Designing a minibinder for trafficking protein particle complex subunit 2-like protein

The target is trafficking protein particle complex subunit 2-like protein from Ascaridoidea.

Target sequence: MAICIALIGRDSSPLFVSVYERELHREFDIHMFLYCSLDIVDEKVDGANRSQELYLGPLIADQKFKSFGYVTNTNVKMVLIAEVGNSTLKDQDVRLIFKRLHNAYYSALSNPFYVPGQVMKSRFLEEVAQEVFVR

Starting binder: DRRERARRLAREIARLEREIRSLLQQIFALRRQGNPGYSREITRLFRELRRKVREMRRVARELMRVLAQ

Predicted starting complex, target first:
Amino acid sequence: MAICIALIGRDSSPLFVSVYERELHREFDIHMFLYCSLDIVDEKVDGANRSQELYLGPLIADQKFKSFGYVTNTNVKMVLIAEVGNSTLKDQDVRLIFKRLHNAYYSALSNPFYVPGQVMKSRFLEEVAQEVFVR
Amino acid sequence: DRRERARRLAREIARLEREIRSLLQQIFALRRQGNPGYSREITRLFRELRRKVREMRRVARELMRVLAQ
Repeated sequence: MAICIALIGRDSSPLFVSVYERELHREFDIHMFLYCSLDIVDEKVDGANRSQELYLGPLIADQKFKSFGYVTNTNVKMVLIAEVGNSTLKDQDVRLIFKRLHNAYYSALSNPFYVPGQVMKSRFLEEVAQEVFVR
Repeated sequence: DRRERARRLAREIARLEREIRSLLQQIFALRRQGNPGYSREITRLFRELRRKVREMRRVARELMRVLAQ
């Protein structure tokens, strides 16, 4: 079960940031962990063979949280955060979640009134997020 | 003096944490309004927030270095 999902545009715009409602009492800590995770994404993108795989795998973990990363070919960055002790999210599950988020992102982009860099209001993104928060 | 430098670094971390919390509160307030016209302001605040988190991490690394001497 995830506790936070974030999609960050190539210009650092926070396109979609969702924290599980039941975890809002820790929202500041989760955001701090998110920002550290994004810096690790930036390091991996700079040093990685960017043509091989969009999924970055595990980013960081501490005593409370662990994070996973994903980057599109257009440099949209995605982070998923879970409790460090979560054992239900296997690597294959995380890959599938990012694939669904990637598809939802492209669906939201297909709206002709969407202006790139805007916060994304997407029912599909919200549905994916809710499914992974409660699962 | 190492002890004084460590105290100064700790105060800097506390200051940065307060500023980060303030930036987050501003972002939350703008998002609650739901106005897409605030997207540029949210992005500006998010960039500033990320800069402050990086600065806090740098200061924390320096503090750990000082304490290890």

Nothing here is measured: every structure and outcome is a computational prediction.

Problem: Binder F28, on helix 1, rests against target E27 and H31. Would trading the starting design for the F28N candidate improve predicted binding?

Solution: Yes, greatly, and it becomes the baseline, the design that receives further swaps. Asparagine hydrogen-bonds to target E27, suggesting that this polar patch suits a small amide better than an aromatic ring.

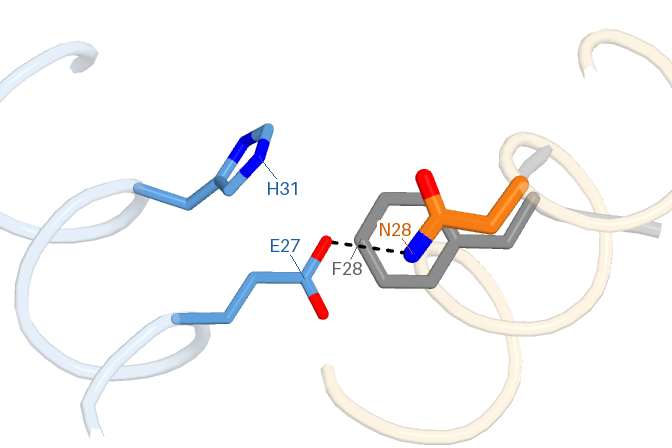
F28N beside target E27 and H31, with the old side chain gray, the new one orange and target residues blue. In every panel, a dashed line is a polar contact in that particular model; the discussion ignores those that don't recur across predictions.

Problem: Binder R54, on helix 2, forms a salt bridge with target D39. Does R54H compromise recognition?

Solution: Yes, predicted recognition suffers, so R54 stays. Histidine, shorter and mostly neutral, makes no lasting contact, and the lost charge pair is the likely cause. Binder R31 also loses hold of target P14.

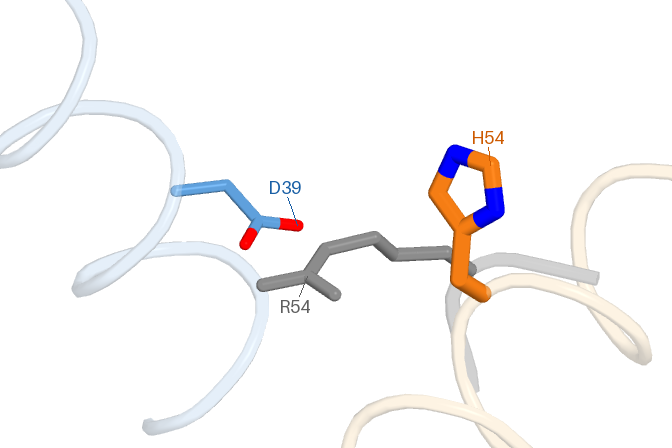
R54H with target D39.

Problem: Binder N35 sits in a loop, without stable target contact. What happens to affinity with N35D?

Solution: Predicted affinity holds steady, and the baseline stands. Aspartate does not engage the target either, which probably explains why its charge matters little.

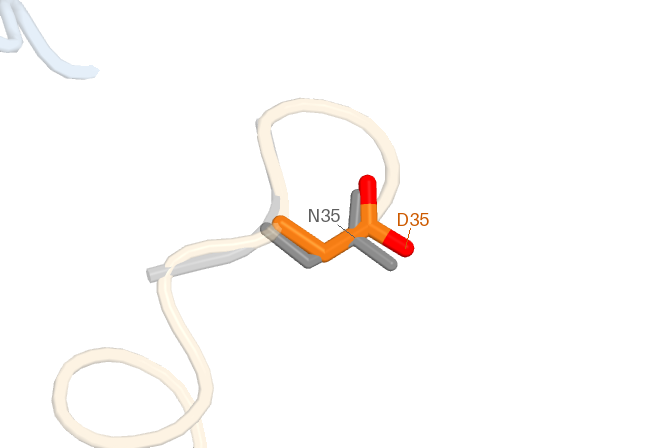
N35D, with no target residue near enough to draw.

Problem: Binder R58, on helix 2, has no regular partner on the target. How does R58K affect the bound state?

Solution: The modelled bound state is about as stable, and R58 remains. Lysine keeps the positive charge at a position that appears to lie outside the interface.

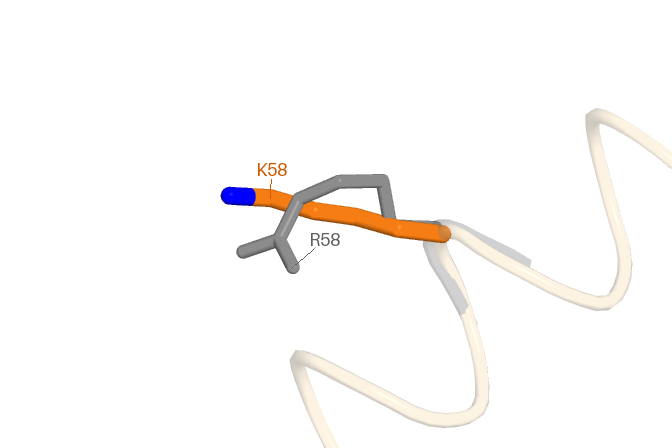
R58K, with no target residue in close range.

Problem: Binder E17, on helix 1, leans on target F28. Does E17D cost us any binding?

Solution: No, predicted binding holds, though the swap is not adopted. The shorter aspartate only grazes the ring, so that contact seems to contribute little.

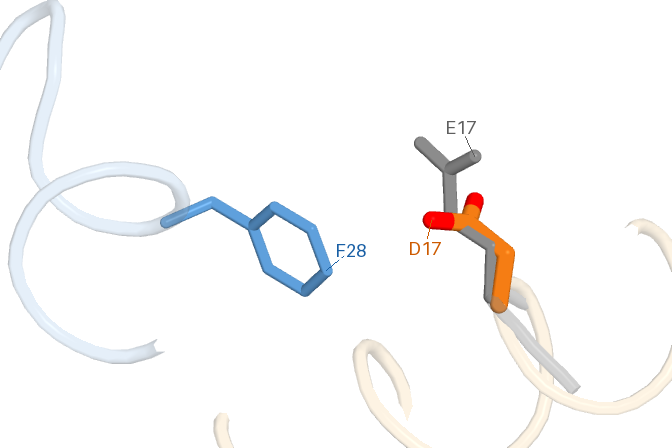
E17D with target F28.

Problem: Binder R47, on helix 2, hydrogen-bonds to the backbone of target loop residue D11. Does R47H sacrifice binding strength?

Solution: No, predicted strength is preserved, and the baseline is unchanged. Histidine keeps the backbone bond and touches target S12, apparently an adequate substitute.

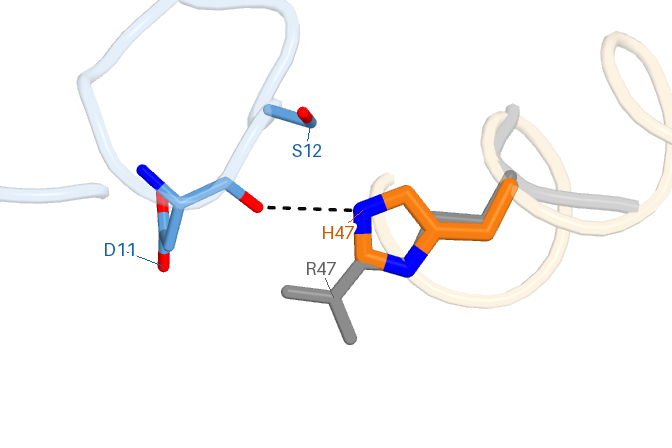
R47H with target D11 and S12.

Problem: Binder R3, early in helix 1, makes no persistent target contact. Would replacing the baseline with the R3S candidate improve our design?

Solution: No, it is predicted to be a lateral change, and R3 stays. Serine also finds no partner, as seems natural away from the binding face.

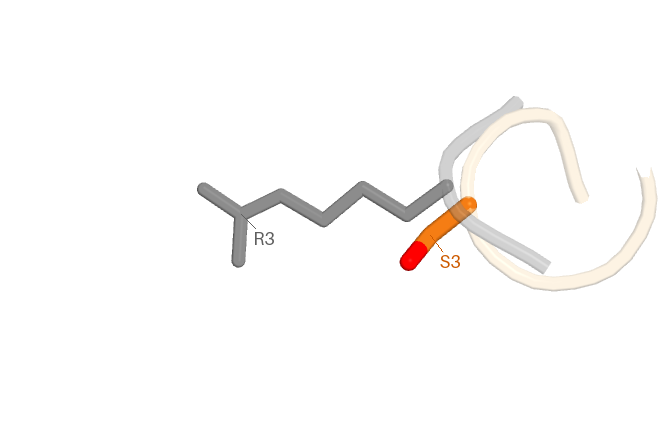
R3S, with no target residue close enough to show.

Problem: Binder L49, on helix 2, lies against target Y35. Does L49A compromise recognition?

Solution: No, predicted recognition improves, and the baseline becomes F28N/L49A. Alanine still touches target Y35, while binder F46 reaches target L38, binder R47 settles against target D11, and binder R50 hydrogen-bonds to target S12. Less bulk may let the helix seat better, outweighing losses such as the salt bridge from binder R57 to target D39.

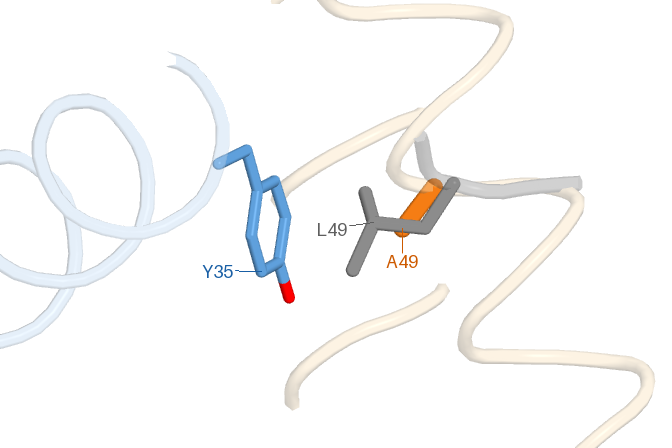
L49A with target Y35.

Problem: Binder N28 hydrogen-bonds to target E27. What happens to affinity when N28F restores the original residue?

Solution: Predicted affinity falls sharply, so N28 stays. The ring touches target E27, F28 and H31 but cannot make the hydrogen bond, and binder E17 and I20 lose contact with target F28. Both directions of this swap suggest that the polar bond is worth more than added bulk.

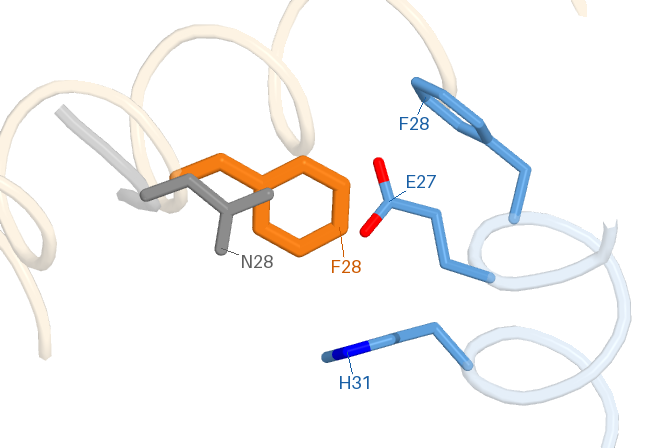
N28F with target E27, F28 and H31.

Problem: Binder E17 still rests on target F28. How would you characterise the impact of E17R on the bound state?

Solution: Its computed stability is essentially unaltered, and E17 is retained. Arginine lies against the same ring, so this position seems indifferent to the sign of its charge.

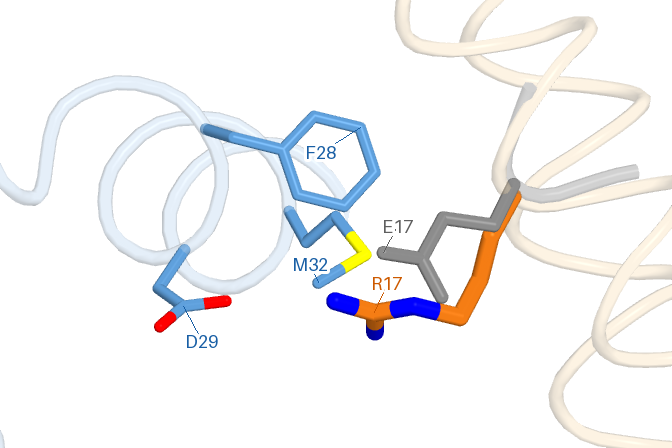
E17R with target F28, D29 and M32.

Problem: Binder T43, on helix 2, nestles against target S13 and P14. Does T43N cost us anything in binding?

Solution: Yes, predicted binding weakens, and T43 stays. Asparagine touches only target S13, while binder F46 loses target L38 and binder R47 loses target D11. Threonine's compact, branched shape may help hold this stretch in place.

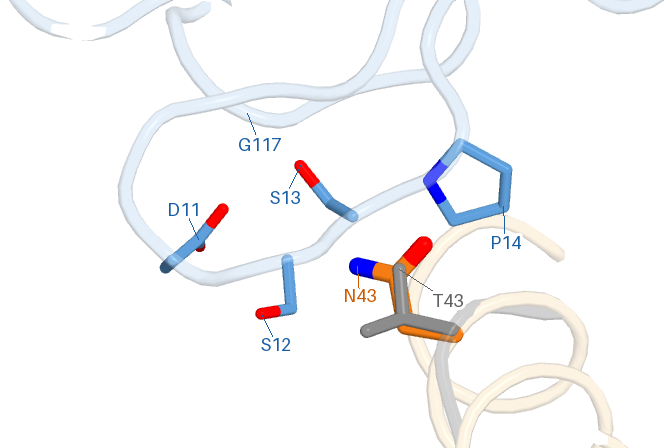
T43N with target D11, S12, S13, P14 and G117.

Problem: Binder S39, on helix 2, touches target Q118 and hydrogen-bonds to the backbone of target V119. Does S39D sacrifice binding strength?

Solution: No, computed strength is preserved, and the baseline stands. Aspartate retains both interactions and also presses against target V119. Keeping the backbone bond probably makes the charge tolerable.

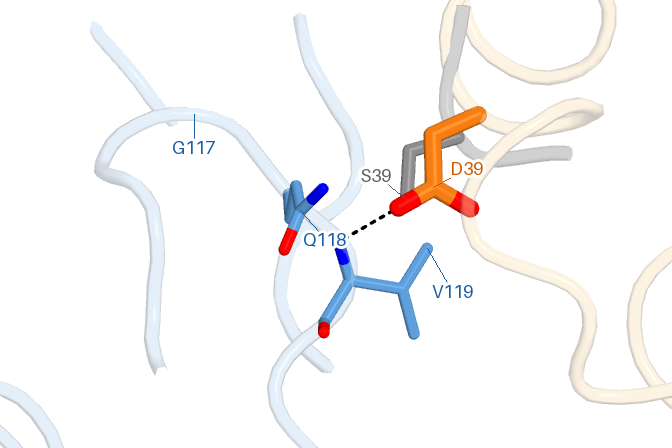
S39D with target G117, Q118 and V119.

Problem: With L49A in place, binder R47 both rests against target D11 and bonds to its backbone. Would moving to the R47H candidate now improve the design?

Solution: No, the prediction is again a sideways step, so R47 remains. Histidine hydrogen-bonds to the backbones of target D11 and S12 and leans on the latter. Either side chain seems able to secure this loop.

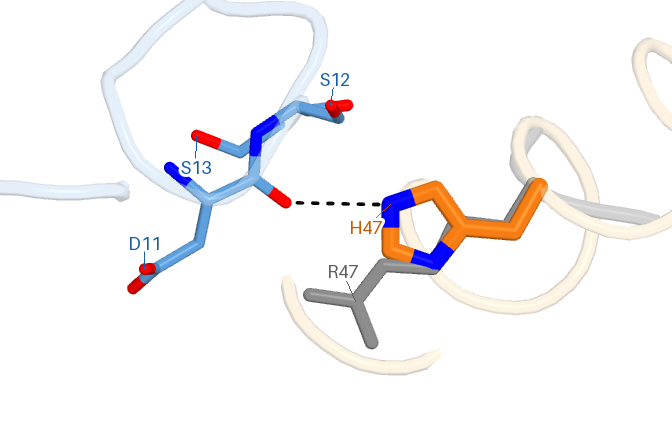
R47H with target D11, S12 and S13.

Problem: Binder A49 sits against target Y35. Does A49K compromise recognition?

Solution: Yes, predicted recognition is severely compromised, and A49 stays. Lysine keeps the contact and even hydrogen-bonds to target Y35, so contacts alone do not explain the drop. A long, charged side chain may be costly in a space where alanine already outperforms leucine.

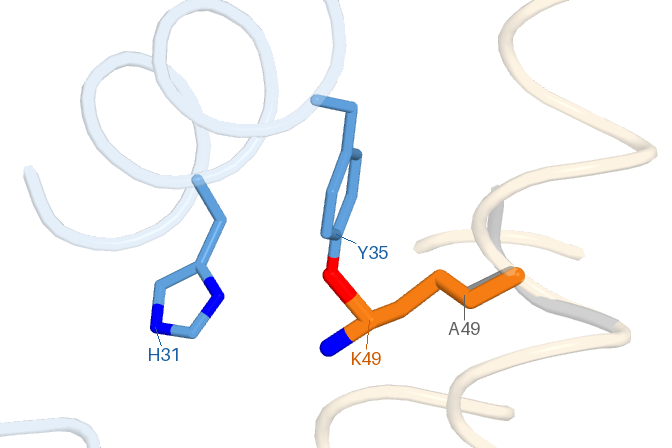
A49K with target H31 and Y35.

Problem: Binder M56, on helix 2, meets target M32. What happens to affinity when M56V is introduced?

Solution: Expected affinity stays level, and M56 is kept. Valine scarcely reaches target M32, while binder R57 regains its salt bridge to target D39. The methionine contact may be minor, or the changes may offset each other.

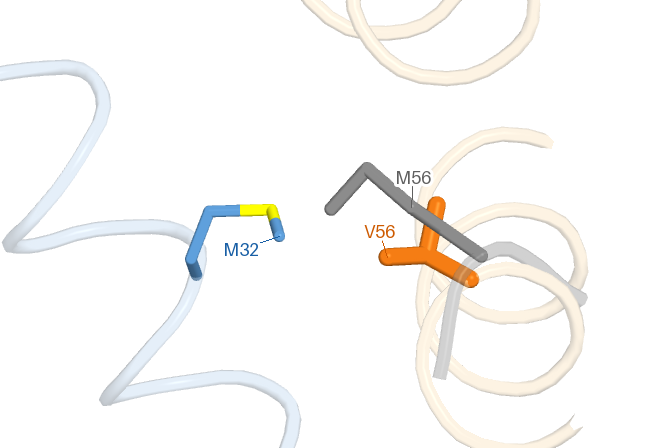
M56V with target M32.

Problem: Binder R50, on helix 2, forms salt bridges with target D39 and D42, hydrogen-bonds to target S12, and lies along target Y35 and L38. What does R50Y do to the bound state?

Solution: The modelled bound state is strongly destabilised, so R50 stays. Tyrosine touches target S12, L38 and D39 and hydrogen-bonds to target D42 and the L38 backbone, but both salt bridges vanish. Neutral contacts apparently cannot replace a positive charge beside this acidic pair.

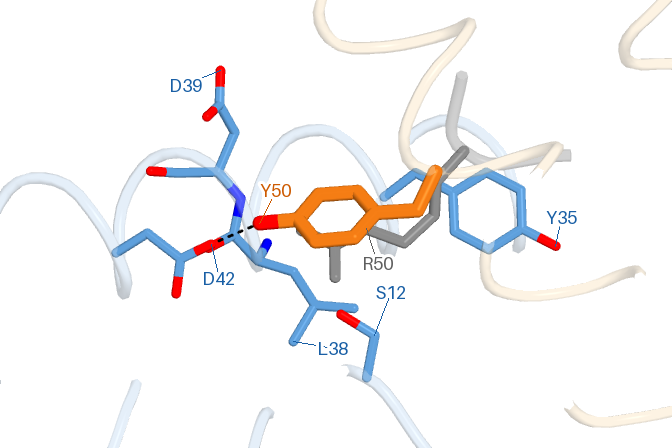
R50Y with target S12, Y35, L38, D39 and D42.

Problem: Binder R50 pairs with target D39 and D42 while contacting target S12, Y35 and L38. Does R50K cost us any binding?

Solution: Yes, much predicted binding is lost, and the baseline keeps R50. Lysine preserves the contacts with target S12, Y35 and L38 but forms neither salt bridge. Charge alone seems insufficient: arginine's longer reach and broad guanidinium group probably let it span both acids.

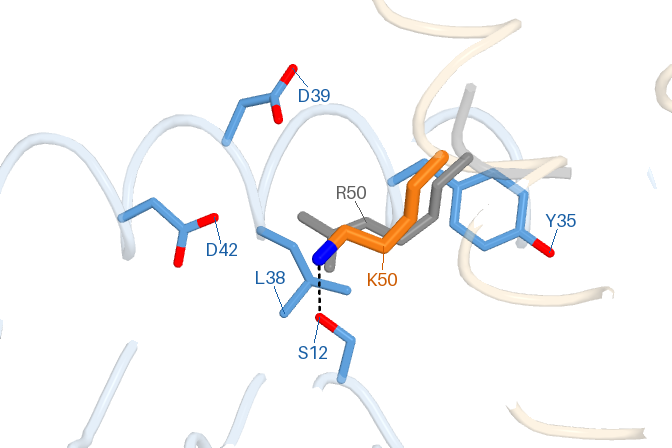
R50K with target S12, Y35, L38, D39 and D42.

The best design overall is F28N/L49A, which has a confidently modelled interface and is predicted to bind far better than the starting binder.

Final sequence: DRRERARRLAREIARLEREIRSLLQQINALRRQGNPGYSREITRLFREARRKVREMRRVARELMRVLAQ

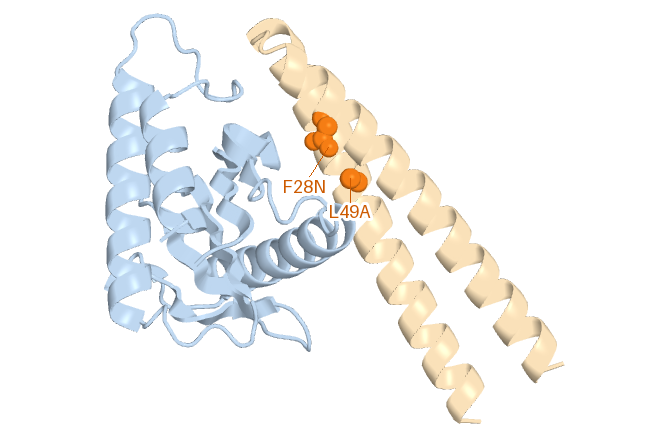
The final complex, with the target pale blue, the binder pale orange and the F28N/L49A side chains as orange spheres.

The predictions favor a binder whose helix 2 meets the target's acidic patch with arginines: R50 for target D39 and D42, and R54 for target D39. They also favor a small alanine at binder position 49 against target Y35, threonine at 43 against target S13 and P14, and, on helix 1, asparagine at 28 to hydrogen-bond with target E27. Binder I20, L24, I42, F46 and V53 supply hydrophobic contacts in the model, though no swap tests them.

Binder positions 39 and 47 accept the alternatives tried, which keep their hydrogen bonds to the target backbone, and positions 3, 17, 35, 56 and 58 also tolerate their swaps. The choices to avoid in the binder are phenylalanine at 28, asparagine at 43, lysine at 49, tyrosine or lysine at 50, and histidine at 54.